# Reading a minibinder interface, side chain by side chain

The target was a bacterial DUF3108 domain-containing protein, possibly just one domain of it: MYIGENISVIASFGLPYRIRPVRFKWNGKLFDIKEITYSWQTREGQTKVYHFSITDGKTLYELSFNTTSLLWSIEKIEV

The starting design was a 67-residue minibinder: DMLTKAELVSAHLRMLGSYFNRAMASGKDVAEAKRVTREQLAFLEERREYFSDDDKRLHEALRAGAQ

Here is the predicted structure of the unmutated complex.
């Protein structure tokens, strides 16, 4: 299911990861990220966008982080 | 109830399929979408032991489409 909605994310910056999402809020609910199953980057013009496939243990989500706007988005849910 | 590794792999394949199909339908950034899809298919191939028969078919279809 596609979403494309800006969300609030608690993330860790530094080592061993440059950017690692830890927790996010969506639909008034908090989700703890249990695992990042895959990550990748794309470039939109001069903007680097980080993408994360993550799970809270029940559902797989895709989150993105736009390095120019500094906004996180929830892009997709897969059960 | 926690997702098994097989359930996670299947979900990842379906999510990748939706991404690829949406990108192809839009016609924007097609080369990037194919590259990203090929990279994720290679990652998922390392987890082939968890593929259902449907997963194998989806993986093969995406690999063919992303060439």
């Amino acid at each position: 299911m596609y979403i494309g909605e800006n969300i609030s994310v608690i993330a860790s910056f530094g080592l061993p990861y440059r950017i690692r999402p830890v927790r996010f809020k969506w639909n008034g609910k908090l989700f703890d990220i249990k695992e990042i199953t895959y990550s990748w980057q794309t470039r939109e013009g001069q903007t680097k966008v980080y993408h994360f496939s993550i799970t809270d243990g029940k559902t797989l989500y895709e989150l993105s982080f736009n390095t120019t706007s500094l906004l996180w988005s929830i892009e997709k849910i897969e059960v | 109830d926690m997702l098994t590794k097989a359930e996670l792999v299947s979900a990842h394949l379906r999510m990748l399929g939706s991404y690829f199909n949406r990108a192809m339908a839009s016609g924007k950034d097609v080369a990037e979408a194919k590259r990203v899809t090929r990279e994720q298919l290679a990652f998922l191939e390392e987890r082939r032991e968890y593929f259902s028969d449907d997963d194998k078919r989806l993986h093969e279809a995406l690999r063919a489409g992303a060439q």

The site lay across the target's strands and adjoining loops. It offered aromatic rings at Tyr2, Tyr38 and Trp40, a hydrophobic spot at Leu60, and charges at Lys76 and Glu78. The binder's opening loop met target residues Gly57 to Thr59, its first helix crossed target Leu60 toward Tyr2, and its second helix followed the target strand from Tyr38 to Arg43.

All structures and outcomes here were predicted by computer, and none came from an experiment. Each variant was built on the best design so far and compared with it. Below, residues belong to the binder unless assigned to the target.

## The two helices against the strands

Put simply, glutamine in place of Glu32 was predicted to make the binder stick far more tightly. Both residues rested against target Thr42 and hydrogen-bonded to the backbone of target Arg43, so the contacts did not explain the gain. Glutamine keeps glutamate's reach while dropping its charge, which may have suited this spot. This became the best design so far.

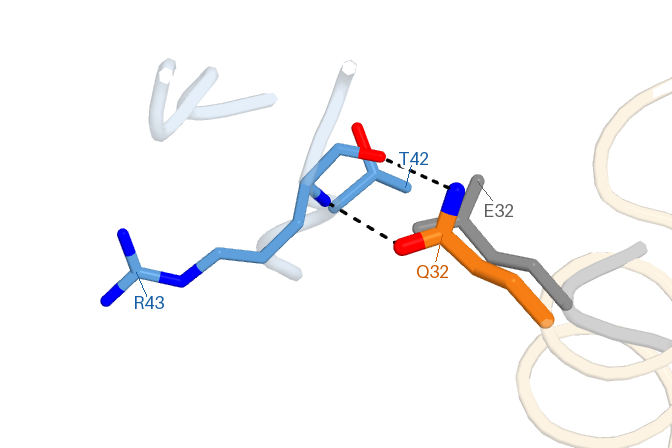
Glutamine (orange) in place of Glu32 (gray), with target Thr42 and Arg43 (blue). The close-ups each come from a single predicted structure, whose polar contacts are dashed; the text follows the consensus of the predictions, so the two can differ.

The next variant had arginine in place of Ser18 and tyrosine in place of Phe43, and the computed verdict was strongly destabilizing for binding. Arg18 kept a backbone hydrogen bond to target Tyr2 but traded packing on that residue for a salt bridge with target Glu78. Tyr43 stayed against target Tyr38 and added a hydrogen bond to the backbone of target Thr37. The new polar contacts did not add up to a better design, and neither change was kept.

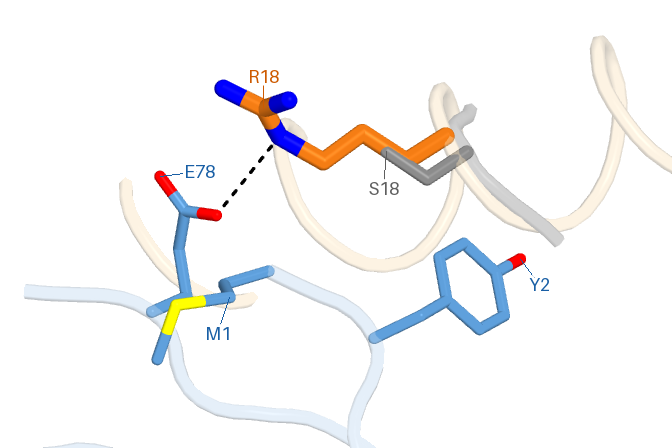
Arginine in place of Ser18, with target Met1, Tyr2 and Glu78.

With histidine in place of Phe43, the modelled grip on the target loosened sharply. Histidine still lay against target Tyr38 and gained a hydrogen bond to the backbone of target Thr37, while Gln40 picked up target Trp40. A smaller, more polar ring may have been a poorer partner for the target's tyrosine. Phe43 stayed.

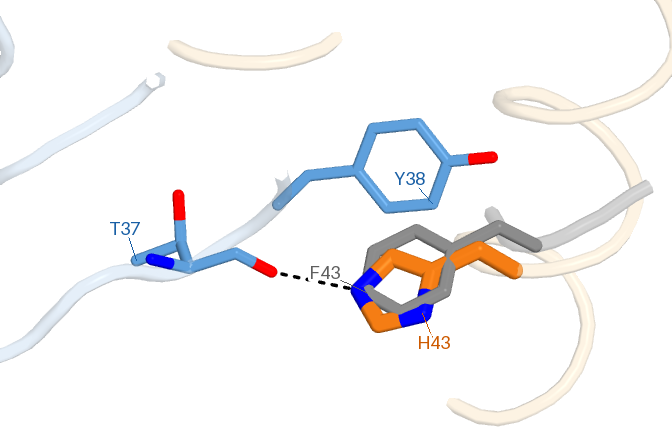
Histidine in place of Phe43, with target Thr37 and Tyr38.

Putting asparagine in place of Leu8 and lysine in place of Gln40 was expected to make binding much weaker. Leu8 had leaned on target Thr55, and Gln40 on target Tyr38. The variant could not be placed reliably on the target, so its contacts were unknown. Losing a greasy side chain or adding a charge could each have hurt, and both changes were dropped.

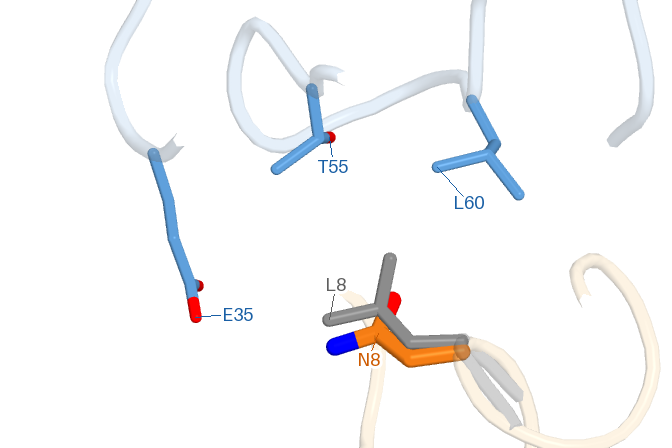
Asparagine in place of Leu8, overlaid on the earlier pose, with target Glu35, Thr55 and Leu60.

The takeaway for threonine in place of Ser18 and leucine in place of Arg35 was that predicted binding deteriorated badly. Ser18 had touched target Tyr2 and bonded to it through the backbone, whereas Arg35 had only grazed target Gln41. With no trustworthy structure of the complex, the cause remained open, and the pair was set aside.

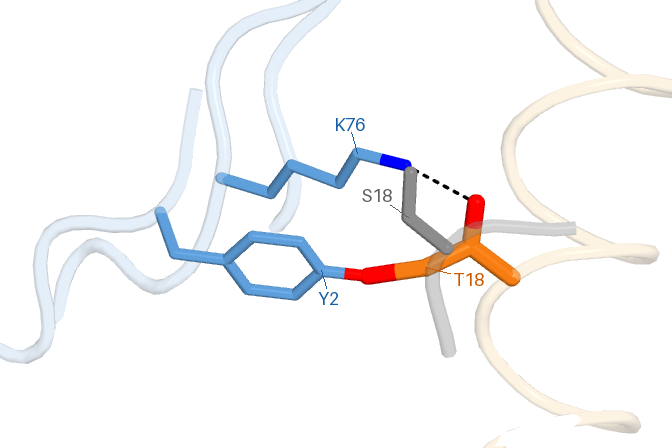
Threonine in place of Ser18, with target Tyr2 and Lys76.

Put simply, tryptophan in place of Asp1 and asparagine in place of Arg14 made the modelled binder stick far less tightly. Asp1 had hardly met the target, but Arg14 had formed a salt bridge with target Glu78 and a hydrogen bond to the backbone of target Val79. Short, neutral asparagine could not supply that salt bridge, a plausible cost, although the variant's position was uncertain. Neither change went forward.

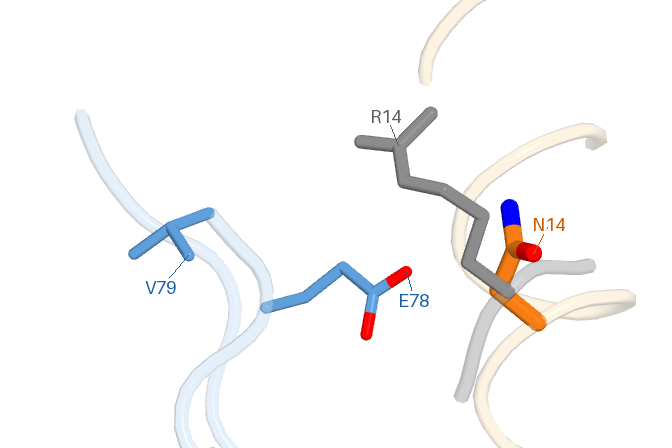
Asparagine in place of Arg14, with target Glu78 and Val79.

For aspartate in place of Gln32 and tryptophan in place of Phe43, the predicted verdict was a large loss of binding. The shorter, charged Asp32 lost glutamine's hold on target Thr42 and Arg43. Trp43 covered target Thr37 as well as Tyr38, and His12 gained contacts with target Thr37 and Leu60. Those additions may not have repaid the loss at position 32, or the bulky ring may itself have hurt. The pair was discarded.

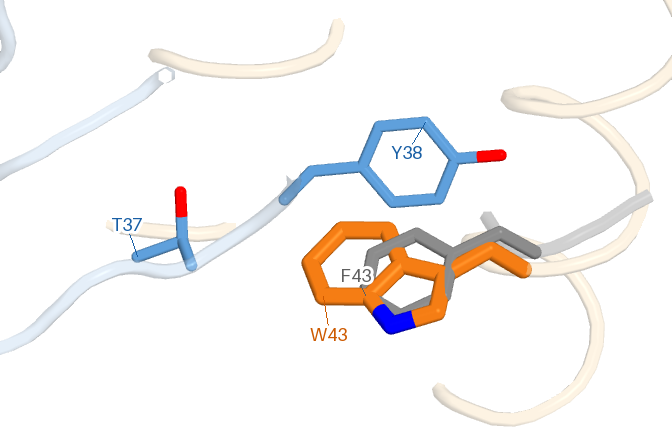
Tryptophan in place of Phe43, with target Thr37 and Tyr38.

## The opening loop and the helices beyond it

With valine in place of Leu3, the computed grip loosened greatly. Leu3 had nestled against target Lys58 and Thr59, its backbone hydrogen-bonded to that of target Gly57. No dependable arrangement emerged for the variant. Valine is shorter and branches closer to the backbone, so it may have fitted this loop poorly. Leucine was retained.

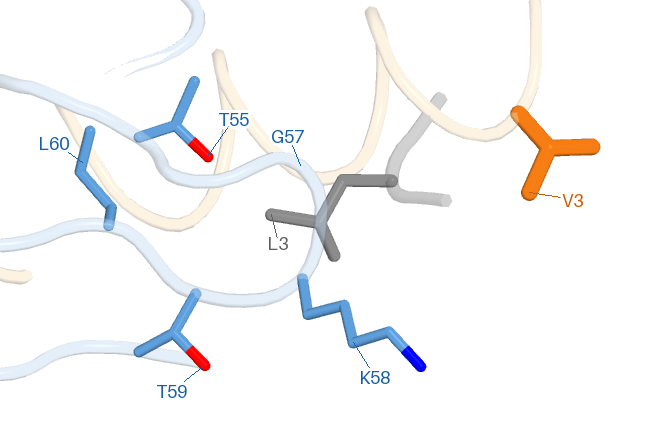
Valine in place of Leu3, overlaid on the earlier pose, with target Gly57, Lys58 and Thr59.

Putting glycine in place of Met2 was predicted to make binding far weaker. Methionine had lain against target Lys34 and Gly57, while glycine merely brushed the latter. Removing the side chain took away packing and probably made the loop floppier, and Met2 stayed.

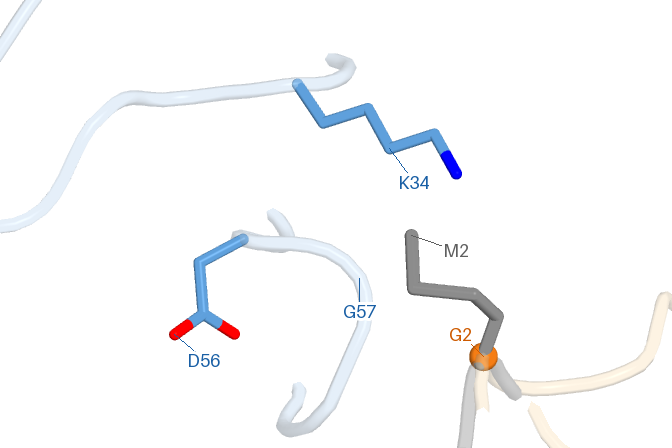
Glycine in place of Met2, with target Lys34, Asp56 and Gly57.

For lysine in place of Arg14 and arginine in place of Gln32, the takeaway was a steep fall in expected binding. Lysine kept the charge but lacked the branched tip of the arginine that had engaged target Glu78 and Val79. Arg32 put a longer, charged side chain where glutamine had met target Thr42 and Arg43. The complex was too uncertain to show what mattered, and neither change was adopted.

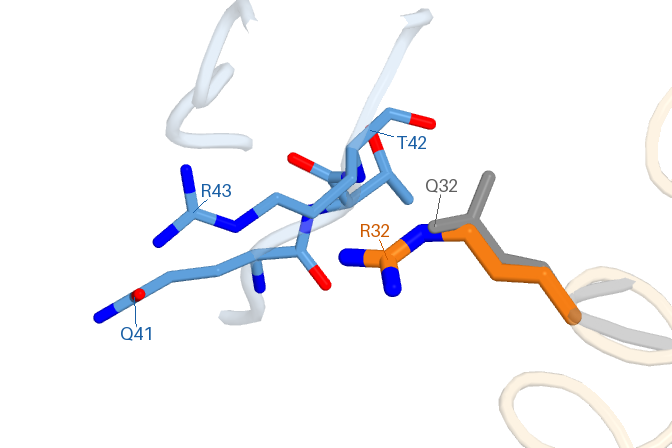
Arginine in place of Gln32, overlaid on the earlier pose, with target Gln41, Thr42 and Arg43.

In short, histidine in place of Arg22 and leucine in place of Gln40 were predicted to make the binder stick much less tightly. His22 still met target Tyr2, and Leu40 reached target Trp40 as well as Tyr38. Elsewhere, His12 moved from target Tyr38 to target Ser53 and Leu60, Leu8 lost target Thr55, and Ser18 stopped packing against target Tyr2. This suggested an unfavorable shift of the first helix, and the variant was dropped.

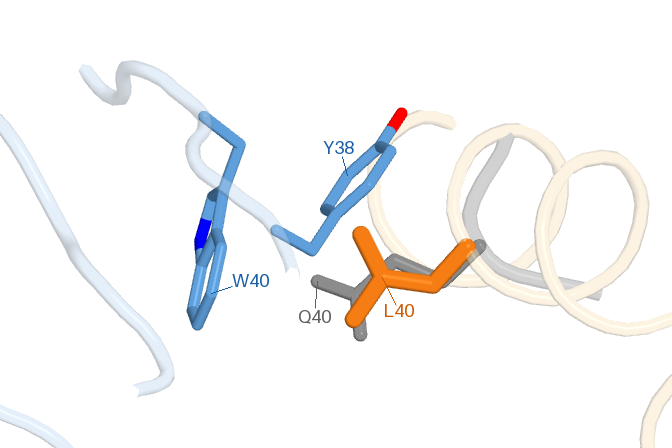
Leucine in place of Gln40, with target Tyr38 and Trp40.

Another variant carried phenylalanine in place of Leu3, and the modelled verdict was heavily destabilizing for binding. Leucine's fit along target Gly57 to Thr59 gave way to an unresolved complex, so Leu3 remained. Since valine had also fared badly, shape seemed to matter here beyond simple greasiness.

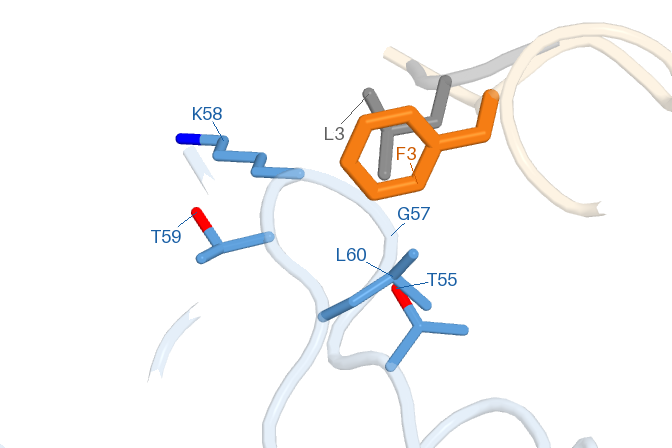
Phenylalanine in place of Leu3, with target Gly57, Lys58 and Thr59.

## Around target Leu60, Tyr38 and Tyr2

With proline in place of Arg14 and isoleucine in place of Glu39, the predicted grip loosened drastically. Glu39 had only skimmed target Tyr38, whereas Arg14 had held target Glu78 and Val79. Proline cannot form a salt bridge and tends to break helices, making it the likelier suspect, but no reliable pose was available to check. Both changes were left behind.

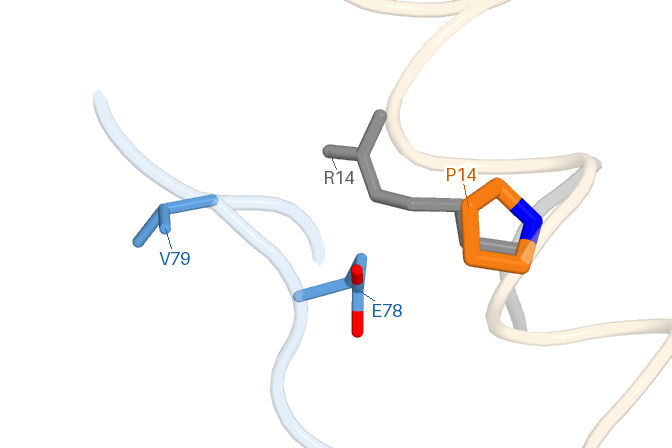
Proline in place of Arg14, overlaid on the earlier pose, with target Glu78 and Val79.

Putting tyrosine in place of Met15 was expected to make binding much weaker. Methionine had settled among target Leu60, Tyr61, Lys76 and Glu78, and the variant found no convincing seat. A rigid ring probably could not follow that surface as a flexible chain could. Met15 was kept.

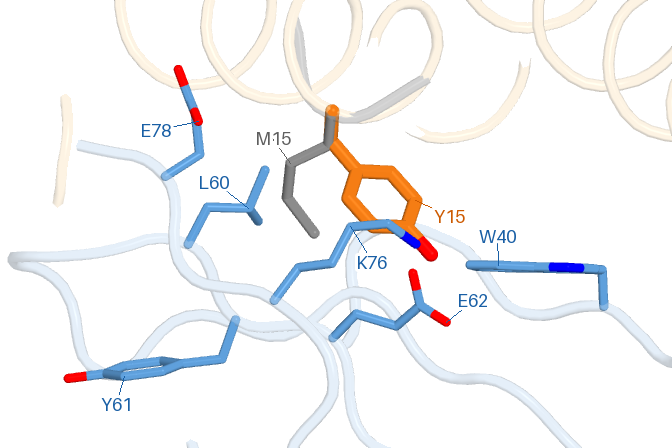
Tyrosine in place of Met15, overlaid on the earlier pose, with target Leu60, Tyr61, Lys76 and Glu78.

The takeaway for tyrosine in place of Phe43, this time alone, was that predicted binding held about steady. The ring stayed against target Tyr38, and its added hydrogen bond to the backbone of target Thr37 brought no clear benefit, so Phe43 remained. The earlier loss with this tyrosine therefore probably came from Arg18, alone or in combination.

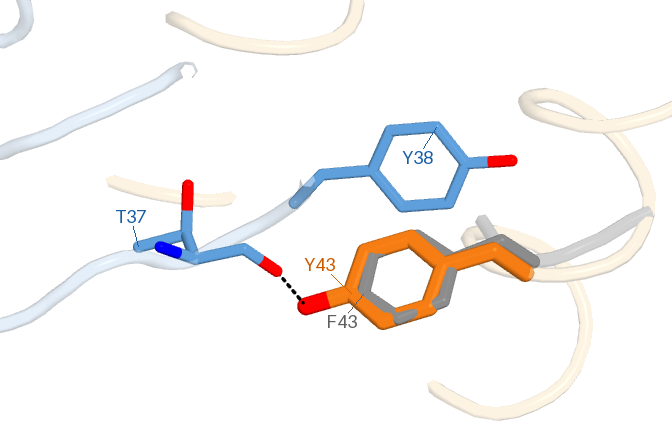
Tyrosine in place of Phe43, with target Thr37 and Tyr38.

Put simply, asparagine in place of Asp1 and serine in place of Tyr19 were predicted to make the binder stick more tightly. Position 1 still only grazed target Gly57 and Lys58. Ser19 kept the backbone hydrogen bond to target Tyr2 and added a hydrogen bond to target Lys76, while Gln40 gained packing on target Trp40 and Ser18 lost its packing on target Tyr2. The new bond may have helped, though neither change was tried alone. Both joined Gln32 in the best design so far.

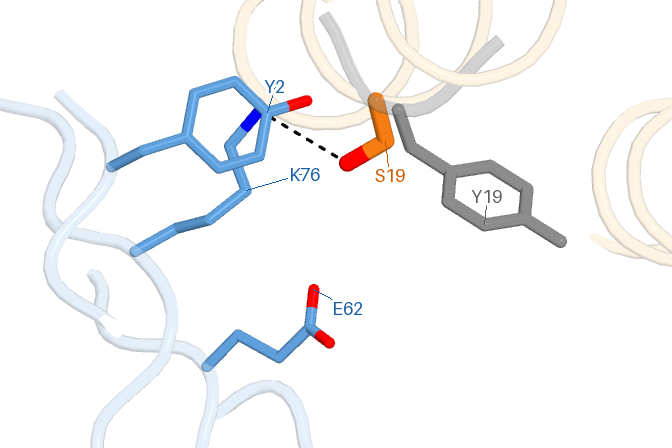
Serine in place of Tyr19, with target Tyr2, Glu62 and Lys76.

For arginine in place of Met15 and asparagine in place of Val36, the computed verdict was severely destabilizing for binding. Met15 had spanned target Leu60, Tyr61 and Lys76 to Glu78, and Val36 had sat against target Trp40. The variant's placement was unclear, but making two hydrophobic contact residues polar was a likely cost. Neither change was kept.

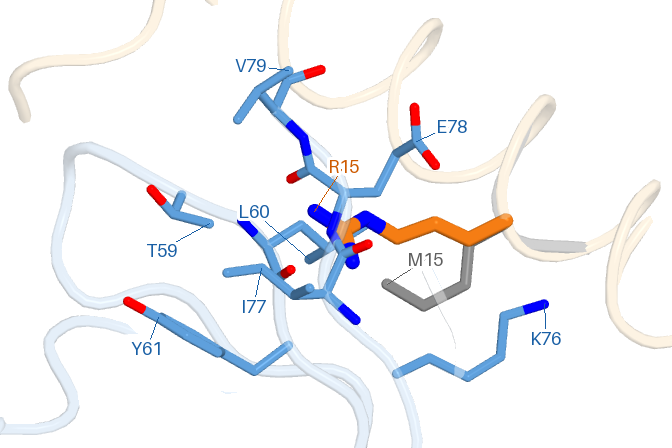
Arginine in place of Met15, overlaid on the earlier pose, with target Leu60, Tyr61, Lys76 and Glu78.

With glutamine in place of His12 and threonine in place of Arg22, the modelled grip tightened. Position 12 switched from target Tyr38 to target Leu60. Thr22 kept the packing against target Tyr2 and added a hydrogen bond to it, while Gln40 let go of target Trp40. Flexible glutamine, compact threonine or both may have fitted better, and both were carried forward.

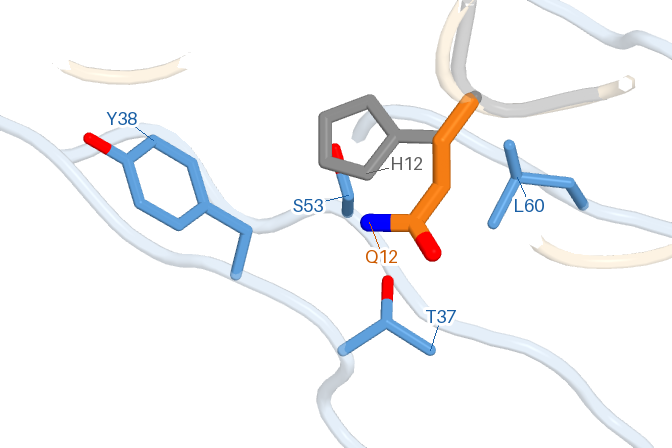
Glutamine in place of His12, with target Thr37, Tyr38, Ser53 and Leu60.

## The whole interface

The best design overall combined Asn1, Gln12, Ser19, Thr22 and Gln32, and was predicted to bind far better than the start: NMLTKAELVSAQLRMLGSSFNTAMASGKDVAQAKRVTREQLAFLEERREYFSDDDKRLHEALRAGAQ

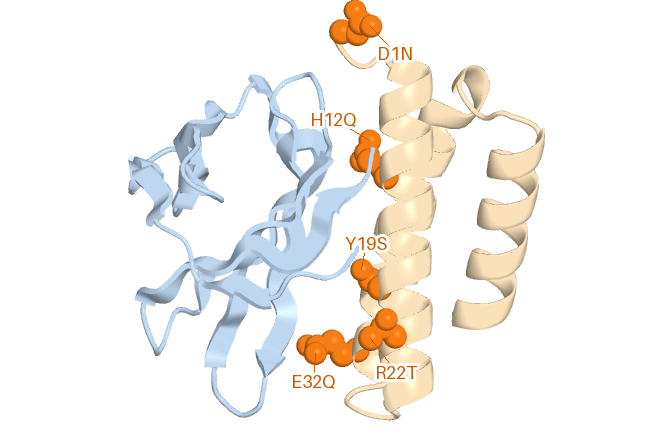
The final complex, with the target pale blue, the binder pale orange and side chains that differ from the start as orange spheres.

The predictions favored a binder built around well-fitted hydrophobic contacts: Met2 and Leu3 along the target's Gly57 loop, Leu8 and Met15 around target Leu60, Val36 on target Trp40, and phenylalanine or tyrosine at position 43 against target Tyr38. The evidence was firmest at positions 2, 3, 15 and 43, which were changed singly.

Around that core, they favored arginine at position 14 facing target Glu78, and neutral polar side chains at several other contacts. Gln32 beside target Thr42 and Arg43 was the clearest case. Gln12 on target Leu60, Ser19 by target Lys76 and Thr22 by target Tyr2 were supported only as parts of pairs.

They argued against stripping the side chain from position 2, reshaping Leu3, replacing Met15 with a bulky polar residue or putting histidine at position 43. Every variant that gave up Arg14 also fared badly, though always with a second change. Extra hydrogen bonds or salt bridges were no guarantee of tighter predicted binding.